Minibinder design against a Winogradskyella TlpA family reductase

The target is a TlpA family protein disulfide reductase from Winogradskyella.

Target sequence: MKNFTLFLLILLFPVKQDFKINFNFGKADNSETFQAKNQYLKTIDFSKYKFNTSDGKQTIITLEEEKIYILDFWYLECAPCVKDHEVIAEYIDTKKNKKIEVIGMSIDRSKSKWETYLKTHQYNWTNYNQFGFDETLYKDLEIQLFPTYVVINSKGNILHKSNRFKQALSFVEEANLVTH

Starting binder: SSEEIQELIARIAENPKFQENAEYYRAGEYREASDAFFELYMEVMREIQGNPELQQFLRQEYQAFFEVLQEKMQ

A model of the two together, with the target as the first chain:
Amino acid sequence: MKNFTLFLLILLFPVKQDFKINFNFGKADNSETFQAKNQYLKTIDFSKYKFNTSDGKQTIITLEEEKIYILDFWYLECAPCVKDHEVIAEYIDTKKNKKIEVIGMSIDRSKSKWETYLKTHQYNWTNYNQFGFDETLYKDLEIQLFPTYVVINSKGNILHKSNRFKQALSFVEEANLVTH
Amino acid sequence: SSEEIQELIARIAENPKFQENAEYYRAGEYREASDAFFELYMEVMREIQGNPELQQFLRQEYQAFFEVLQEKMQ
Repeated sequence: MKNFTLFLLILLFPVKQDFKINFNFGKADNSETFQAKNQYLKTIDFSKYKFNTSDGKQTIITLEEEKIYILDFWYLECAPCVKDHEVIAEYIDTKKNKKIEVIGMSIDRSKSKWETYLKTHQYNWTNYNQFGFDETLYKDLEIQLFPTYVVINSKGNILHKSNRFKQALSFVEEANLVTH
Repeated sequence: SSEEIQELIARIAENPKFQENAEYYRAGEYREASDAFFELYMEVMREIQGNPELQQFLRQEYQAFFEVLQEKMQ
């Protein structure tokens, strides 16, 4: 069963909505709100995964303490993904907060096309691909729309998901929303 | 506190932007709804910046709603 949220409940009853949502309707669903909390809080255990680097090596991702990571799930034929890479590149070129890192997570099945793209664009952020490995992060996270940006802390806890880089960045750059 | 959460819920429900944004969702314009609700979410998060309990509650509610929007956009 899908959990209902505050936003969804208000949307589903727009004509009859009043300020009594919390007396019966919201109170009866408080346990579902708590269940939604548990259902959407996920931690990535990076020790489960291996990654291909753009220079042809294999590695394990190790997160640095006190950093926030924006994971960019994308593929080459995703036009909005590729368009967002120019936004990411401009952010990296003007970046003043070294605690925020971008990691590209390509799902492409052609390593050579992926490596050629990165070599052509010379983007200055870390990029990985998992083609050839059985355990892939995007499948375990059930990512089905692209681009998807997943914000994590240094422990791998998922803090935010969005489908635009600027939204993920806005979330992270309001530091008292994330780091406190 | 439960009282503060209820007041936050009422404030969001009364916000004219919430109902304006809801029109995107009811019209099936889920990407537009997603963009508009993110902006409202960030606005409210700034307004409750001194209250970590309310921020945690709103963050979880927003993220659950984002997952619903993602499903609709598929």

All structures and binding effects described here are computed, not measured.

With phenylalanine 18 to tyrosine and glutamate 67 to valine, the binder is predicted to hold the target about as tightly as the starting design, which remains the incumbent. Phe18, in the binder's second helix, packs against target Phe7 and Ile10, while the more polar tyrosine finds no lasting contact. Val67, in the fourth helix, gives up a salt bridge to target Lys161 and rests against target Ala36. The binder shifts and its Tyr62 meets target His160, which may offset the losses.

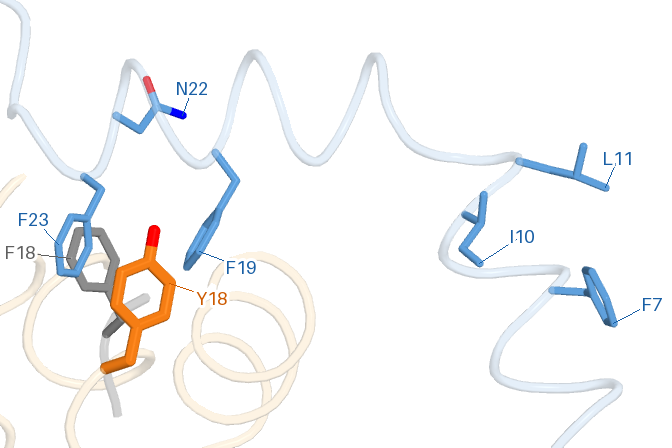
Phenylalanine 18 to tyrosine with target Phe7, Ile10 and Leu11, showing the old side chain in gray, the new one in orange and target residues in blue. Here and below, any dashes link polar atoms that lie close in one sampled model; the text counts only contacts that most of the models share.

It seems from the predictions that phenylalanine 18 to tyrosine, when paired with arginine 46 to histidine, is highly unfavorable to binding. No reliable bound arrangement emerges. Arg46, in the binder's third helix, forms a salt bridge with target Glu174 that a shorter, mostly neutral histidine is unlikely to keep. Since Tyr18 is tolerated in the previous variant, suspicion falls on His46, though it is not tested alone.

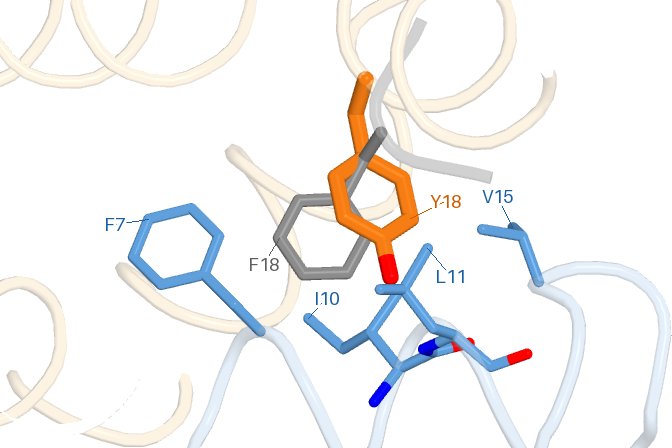
Phenylalanine 18 to tyrosine with target Phe7, Ile10, Leu11 and Val15.

Predicted binding after phenylalanine 37 to alanine is weaker. Phe37, in the binder's third helix, lies against target Phe7, and the variant cannot be placed on the target with confidence. A methyl group probably leaves a gap where the ring covers this hydrophobic surface.

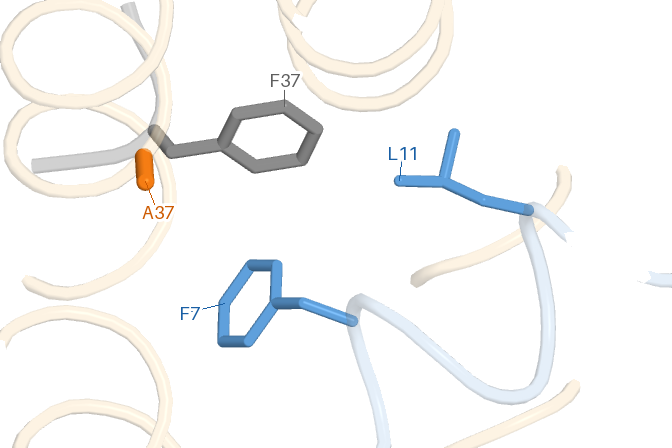
Phenylalanine 37 to alanine with target Phe7 and Leu11.

If we introduce glutamine 60 to asparagine and glutamate 61 to aspartate, we can expect much looser binding. In the binder's fourth helix, Gln60 only grazes target Leu41, but Glu61 packs against target Leu6 and hydrogen bonds to its backbone. The variant's position is uncertain. Aspartate keeps the charge but may fall short of that backbone, and both new residues are poorer helix formers.

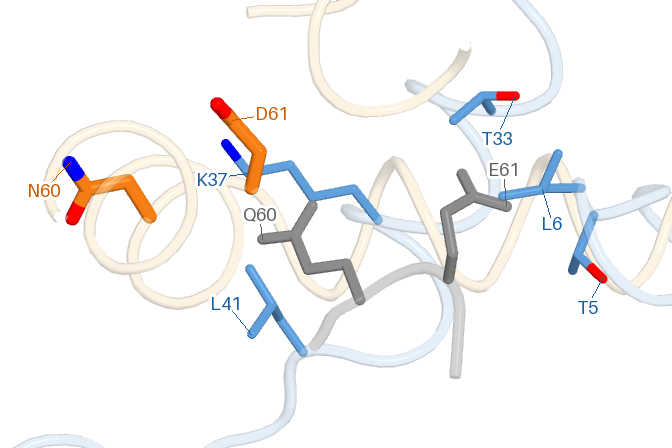
Glutamine 60 to asparagine and glutamate 61 to aspartate, overlaid on the incumbent's pose, with target Thr5, Leu6, Lys37 and Leu41.

Put simply, arginine 26 to tyrosine is predicted to make this binder stick less tightly. Arg26, in the binder's second helix, only brushes target Leu11 and Pro14, yet the tyrosine variant has no dependable binding mode. Such slight contacts do not explain the decline.

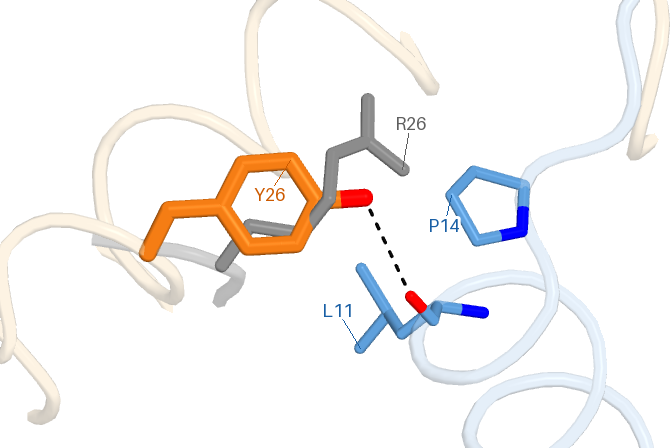
Arginine 26 to tyrosine with target Leu11 and Pro14.

Taken alone, the glutamate 71 to arginine variant may well bind far more tightly than the incumbent, according to the prediction, and so replaces it. Near the end of the binder's fourth helix, Glu71 skims target Lys2, whereas Arg71 skims target Gln35 and Gln39. Binder Tyr41 also stops packing against target Phe171. These contacts do not account for the gain, although the charge reversal may suit the surrounding surface. Later variants all carry Arg71.

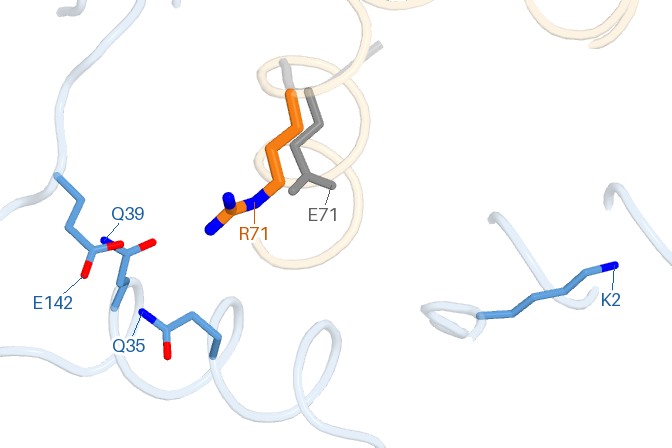
Glutamate 71 to arginine with target Lys2, Gln35, Gln39 and Glu142.

Tyrosine 25 to serine and methionine 42 to glutamine, placed in the incumbent, appear strongly unfavorable to predicted binding. Binder Tyr25, in the second helix, covers target Leu11, while binder Met42, in the third, lies against target Phe171 and Glu174. No convincing complex is found. Both substitutions put polar groups where hydrophobic packing has been, so either could be responsible.

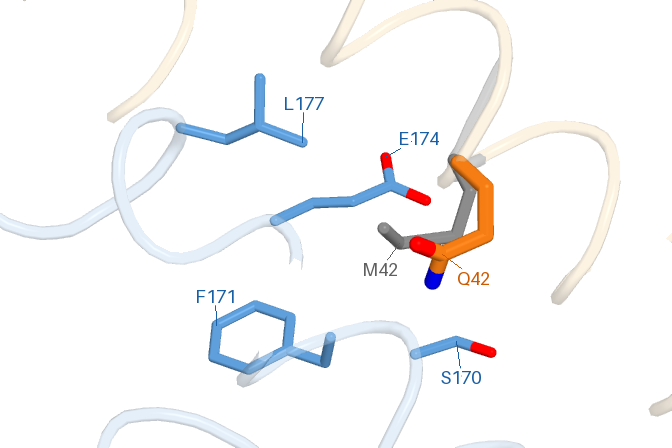
Methionine 42 to glutamine, overlaid on the incumbent's pose, with target Ser170, Phe171, Glu174 and Leu177.

Computed binding after methionine 45 to asparagine and phenylalanine 66 to methionine is much weaker. In the binder's third helix, Asn45 loses methionine's contact with target Leu177. In the fourth, Phe66 spans target Lys161, Ser162 and Asn163, but Met66 just reaches Asn163, suggesting that a broad ring fits better. The binder shifts, gaining hydrogen bonds through its Ser34 and Gln70 but losing packing on target His160 and the salt bridge to target Lys161.

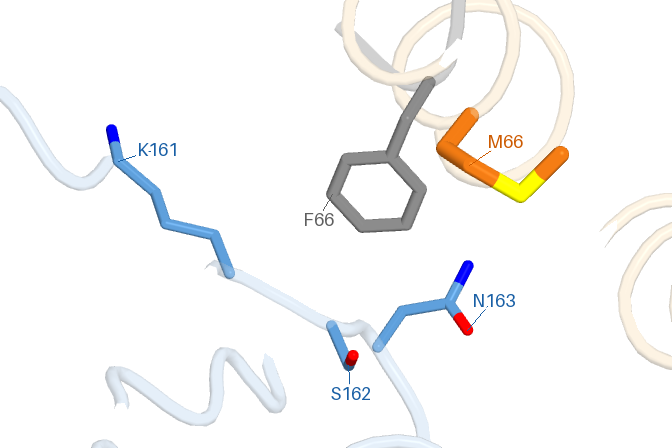
Phenylalanine 66 to methionine with target Lys161, Ser162 and Asn163.

If we introduce arginine 26 to valine and aspartate 35 to glycine, the model shows far looser binding. Asp35, in the binder's third helix, makes a salt bridge with target Arg164 and a hydrogen bond to target Gln167. Glycine can make neither and may loosen the helix. The binder docks differently, with its Gly35 barely reaching target Gln144 and its Val26 losing the arginine's light touch on target Leu11. Replacing Arg26 is also unfavorable on its own, so both substitutions may contribute.

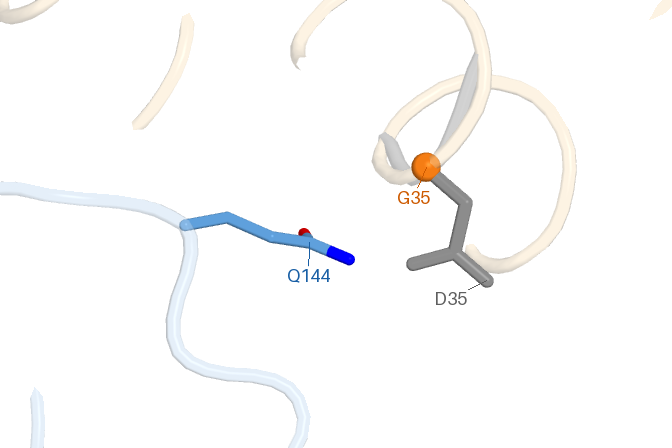
Aspartate 35 to glycine, with the incumbent overlaid on the new pose, near target Gln144.

In short, phenylalanine 18 to leucine with glutamine 19 to valine is expected to make the binder stick much less tightly. Binder Phe18 sits among target Phe7, Ile10 and Leu11, whereas Leu18 meets target Leu12 and Phe13, and Val19 loses the glutamine's contact with target Val15. As the binder shifts, its Ile9, Tyr25 and Phe37 lose their packing on target Leu6, Leu11 and Phe7, respectively. The pair seems to upset the fit along this whole hydrophobic helix.

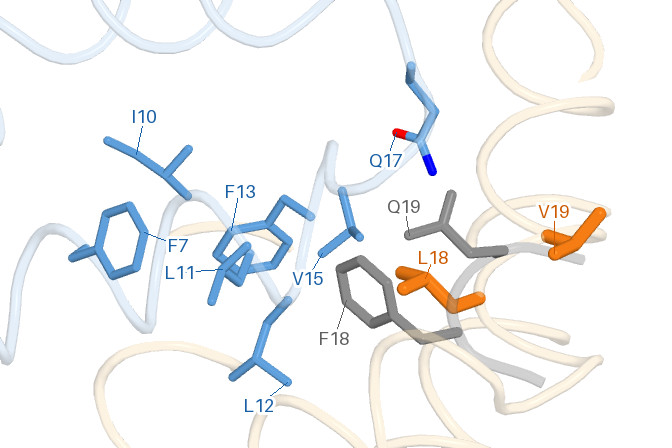
Phenylalanine 18 to leucine and glutamine 19 to valine with target Phe7, Ile10, Leu11, Leu12, Phe13 and Val15.

The variant combining isoleucine 12 to valine with aspartate 35 to histidine may well bind far less tightly than the incumbent, the model suggests. It has no trustworthy placement. Ile12, in the binder's first helix, only grazes target Leu6 and Ile10, so the likelier cause is losing the negative charge opposite target Arg164. That reading also fits the Gly35 variant, though neither isolates the position.

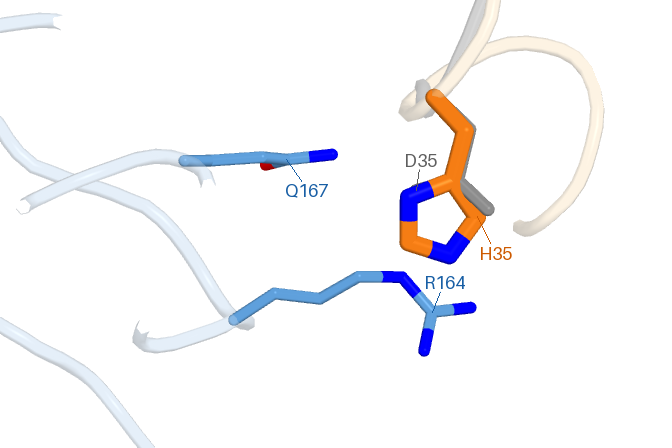
Aspartate 35 to histidine, overlaid on the incumbent's pose, with target Arg164 and Gln167.

It seems that serine 34 to methionine, placed in the incumbent, is very unfavorable to computed binding. Ser34, in the binder's third helix, has no persistent target contact, and Met34 barely reaches target Asn163. Elsewhere, binder Ala13 loses target Ile10 and binder Phe18 loses target Leu11. The added bulk may disturb how the helices sit, but the local contacts offer little explanation.

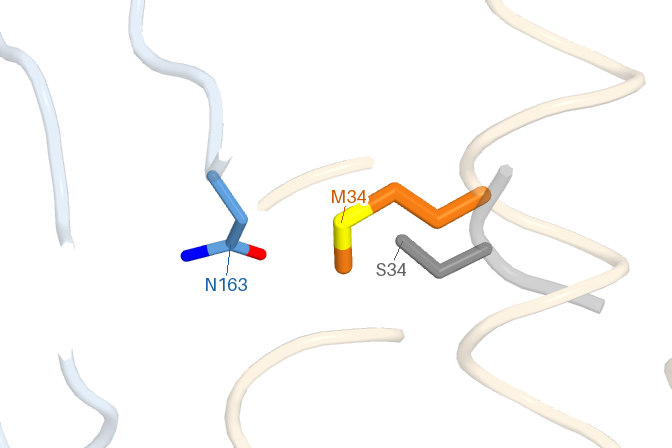
Serine 34 to methionine with target Asn163.

Modelled binding after glutamate 14 to glutamine and arginine 46 to glutamine is far weaker, with no well-defined complex. Glu14, in the binder's first helix, makes no stable contact, while neutral Gln46 cannot reproduce the salt bridge to target Glu174. Together with the His46 variant, this suggests that the positive charge matters, although both carry another substitution.

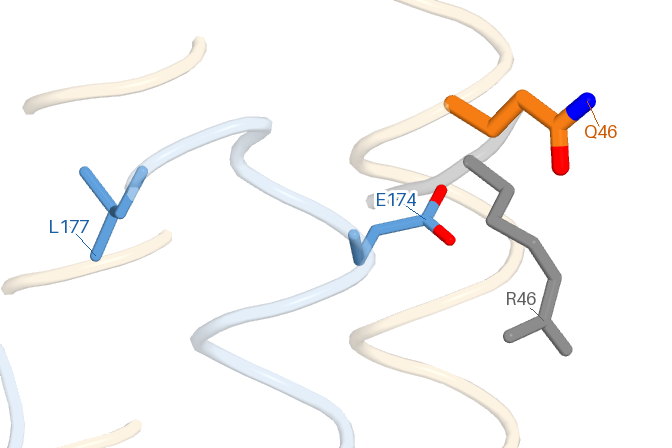
Arginine 46 to glutamine with target Glu174 and Leu177.

If we introduce phenylalanine 37 to leucine, predicted binding holds roughly steady, and the incumbent stays. Binder Leu37 still packs on target Phe7 but lacks the ring's contact with target Leu11. Binder Tyr41 gains target His160 and Phe171, while binder Phe65 and Val68 lose target Leu8. Set beside the alanine variant, this suggests that position 37 needs hydrophobic bulk but not necessarily a ring.

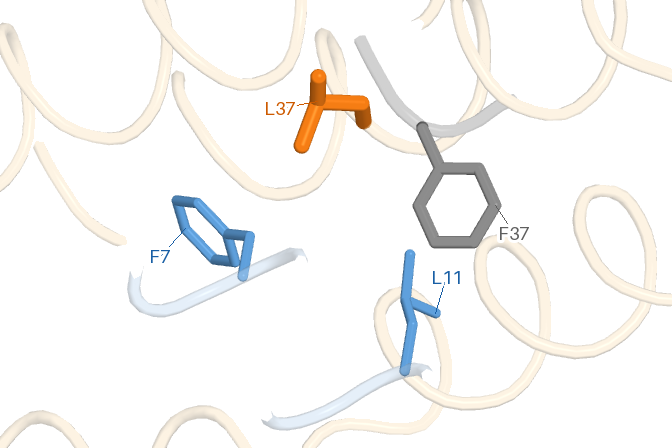
Phenylalanine 37 to leucine with target Phe7 and Leu11.

Put simply, asparagine 21 to phenylalanine and tyrosine 41 to phenylalanine are predicted to make the binder stick more tightly, and this variant becomes the incumbent. In the binder's second helix, Phe21 packs on target Leu11, where asparagine has no regular contact. In the third, Phe41 settles against target Phe171, which tyrosine only brushes. Binder Ile9 and Ile12 gain contact with target Ile10, though binder Phe18 and Tyr62 lose target Phe7. Better hydrophobic coverage plausibly explains the gain, but the credit cannot be divided.

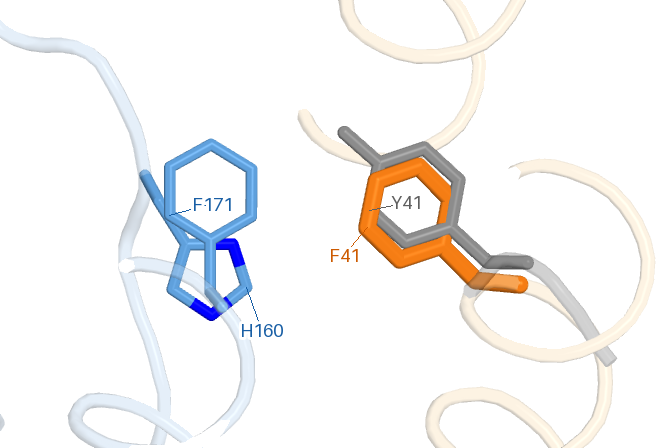
Tyrosine 41 to phenylalanine with target His160 and Phe171.

The variant with glutamine 63 to asparagine and glutamate 67 to aspartate may well bind more tightly than the incumbent, by prediction, and takes its place. Both substitutions shorten side chains in the binder's fourth helix. Asn63 loses contact with target His160 but keeps packing on target Tyr40 and Lys161, along with a hydrogen bond to the Lys161 backbone. Asp67 retains the salt bridge to that lysine. The binder shifts, bringing its Ala64 against target Tyr40 and its Phe66 against target Thr148, so the shorter pair may let the helix sit closer.

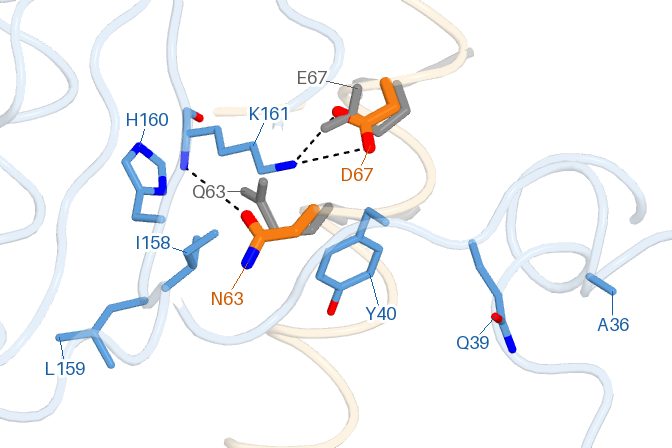
Glutamine 63 to asparagine and glutamate 67 to aspartate with target Tyr40, His160 and Lys161.

That variant is the best overall, with a confidently modelled interface and much stronger predicted binding than the start. It carries Phe21, Phe41, Asn63, Asp67 and Arg71, which in this complex forms a salt bridge with target Glu142.

Final binder: SSEEIQELIARIAENPKFQEFAEYYRAGEYREASDAFFELFMEVMREIQGNPELQQFLRQEYNAFFDVLQRKMQ

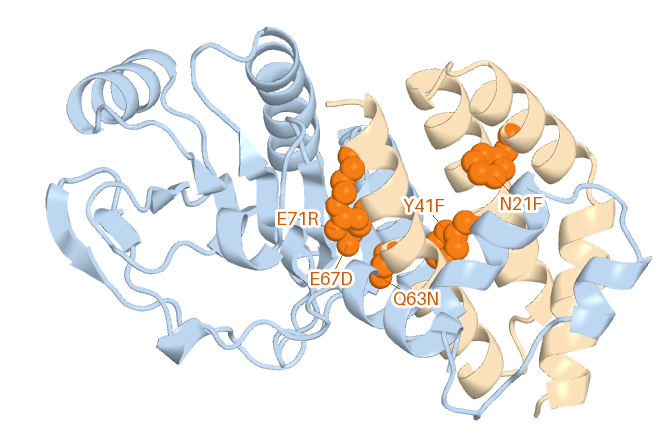
The whole final complex, with the target in pale blue, the binder in pale orange and side chains that differ from the start as orange spheres.

For this target, the predictions favor broad hydrophobic coverage of Leu6, Phe7, Ile10 and Leu11. The binder supplies it through Ile9 and Ile12, rings at positions 18, 21, 25 and 65, and phenylalanine or leucine at 37. Target His160 and Phe171 form another patch, covered by binder Phe38, Phe41 and Met42, while binder Phe66 lies across target Lys161 to Asn163. Several of these assignments rest only on modelled contacts or paired substitutions.

Around that packing, the predictions favor complementary charge: binder Asp35 facing target Arg164, binder Arg46 facing target Glu174, and binder Arg71 near target Glu142. Short polar binder residues at 63 and 67 suit target Lys161, although a variant without that salt bridge is tolerated. The predictions argue against neutralizing binder positions 35 or 46, stripping bulk from 37, placing methionine at 34 or tyrosine at 26, shortening 60 and 61 together, or trading hydrophobic contacts for polar side chains.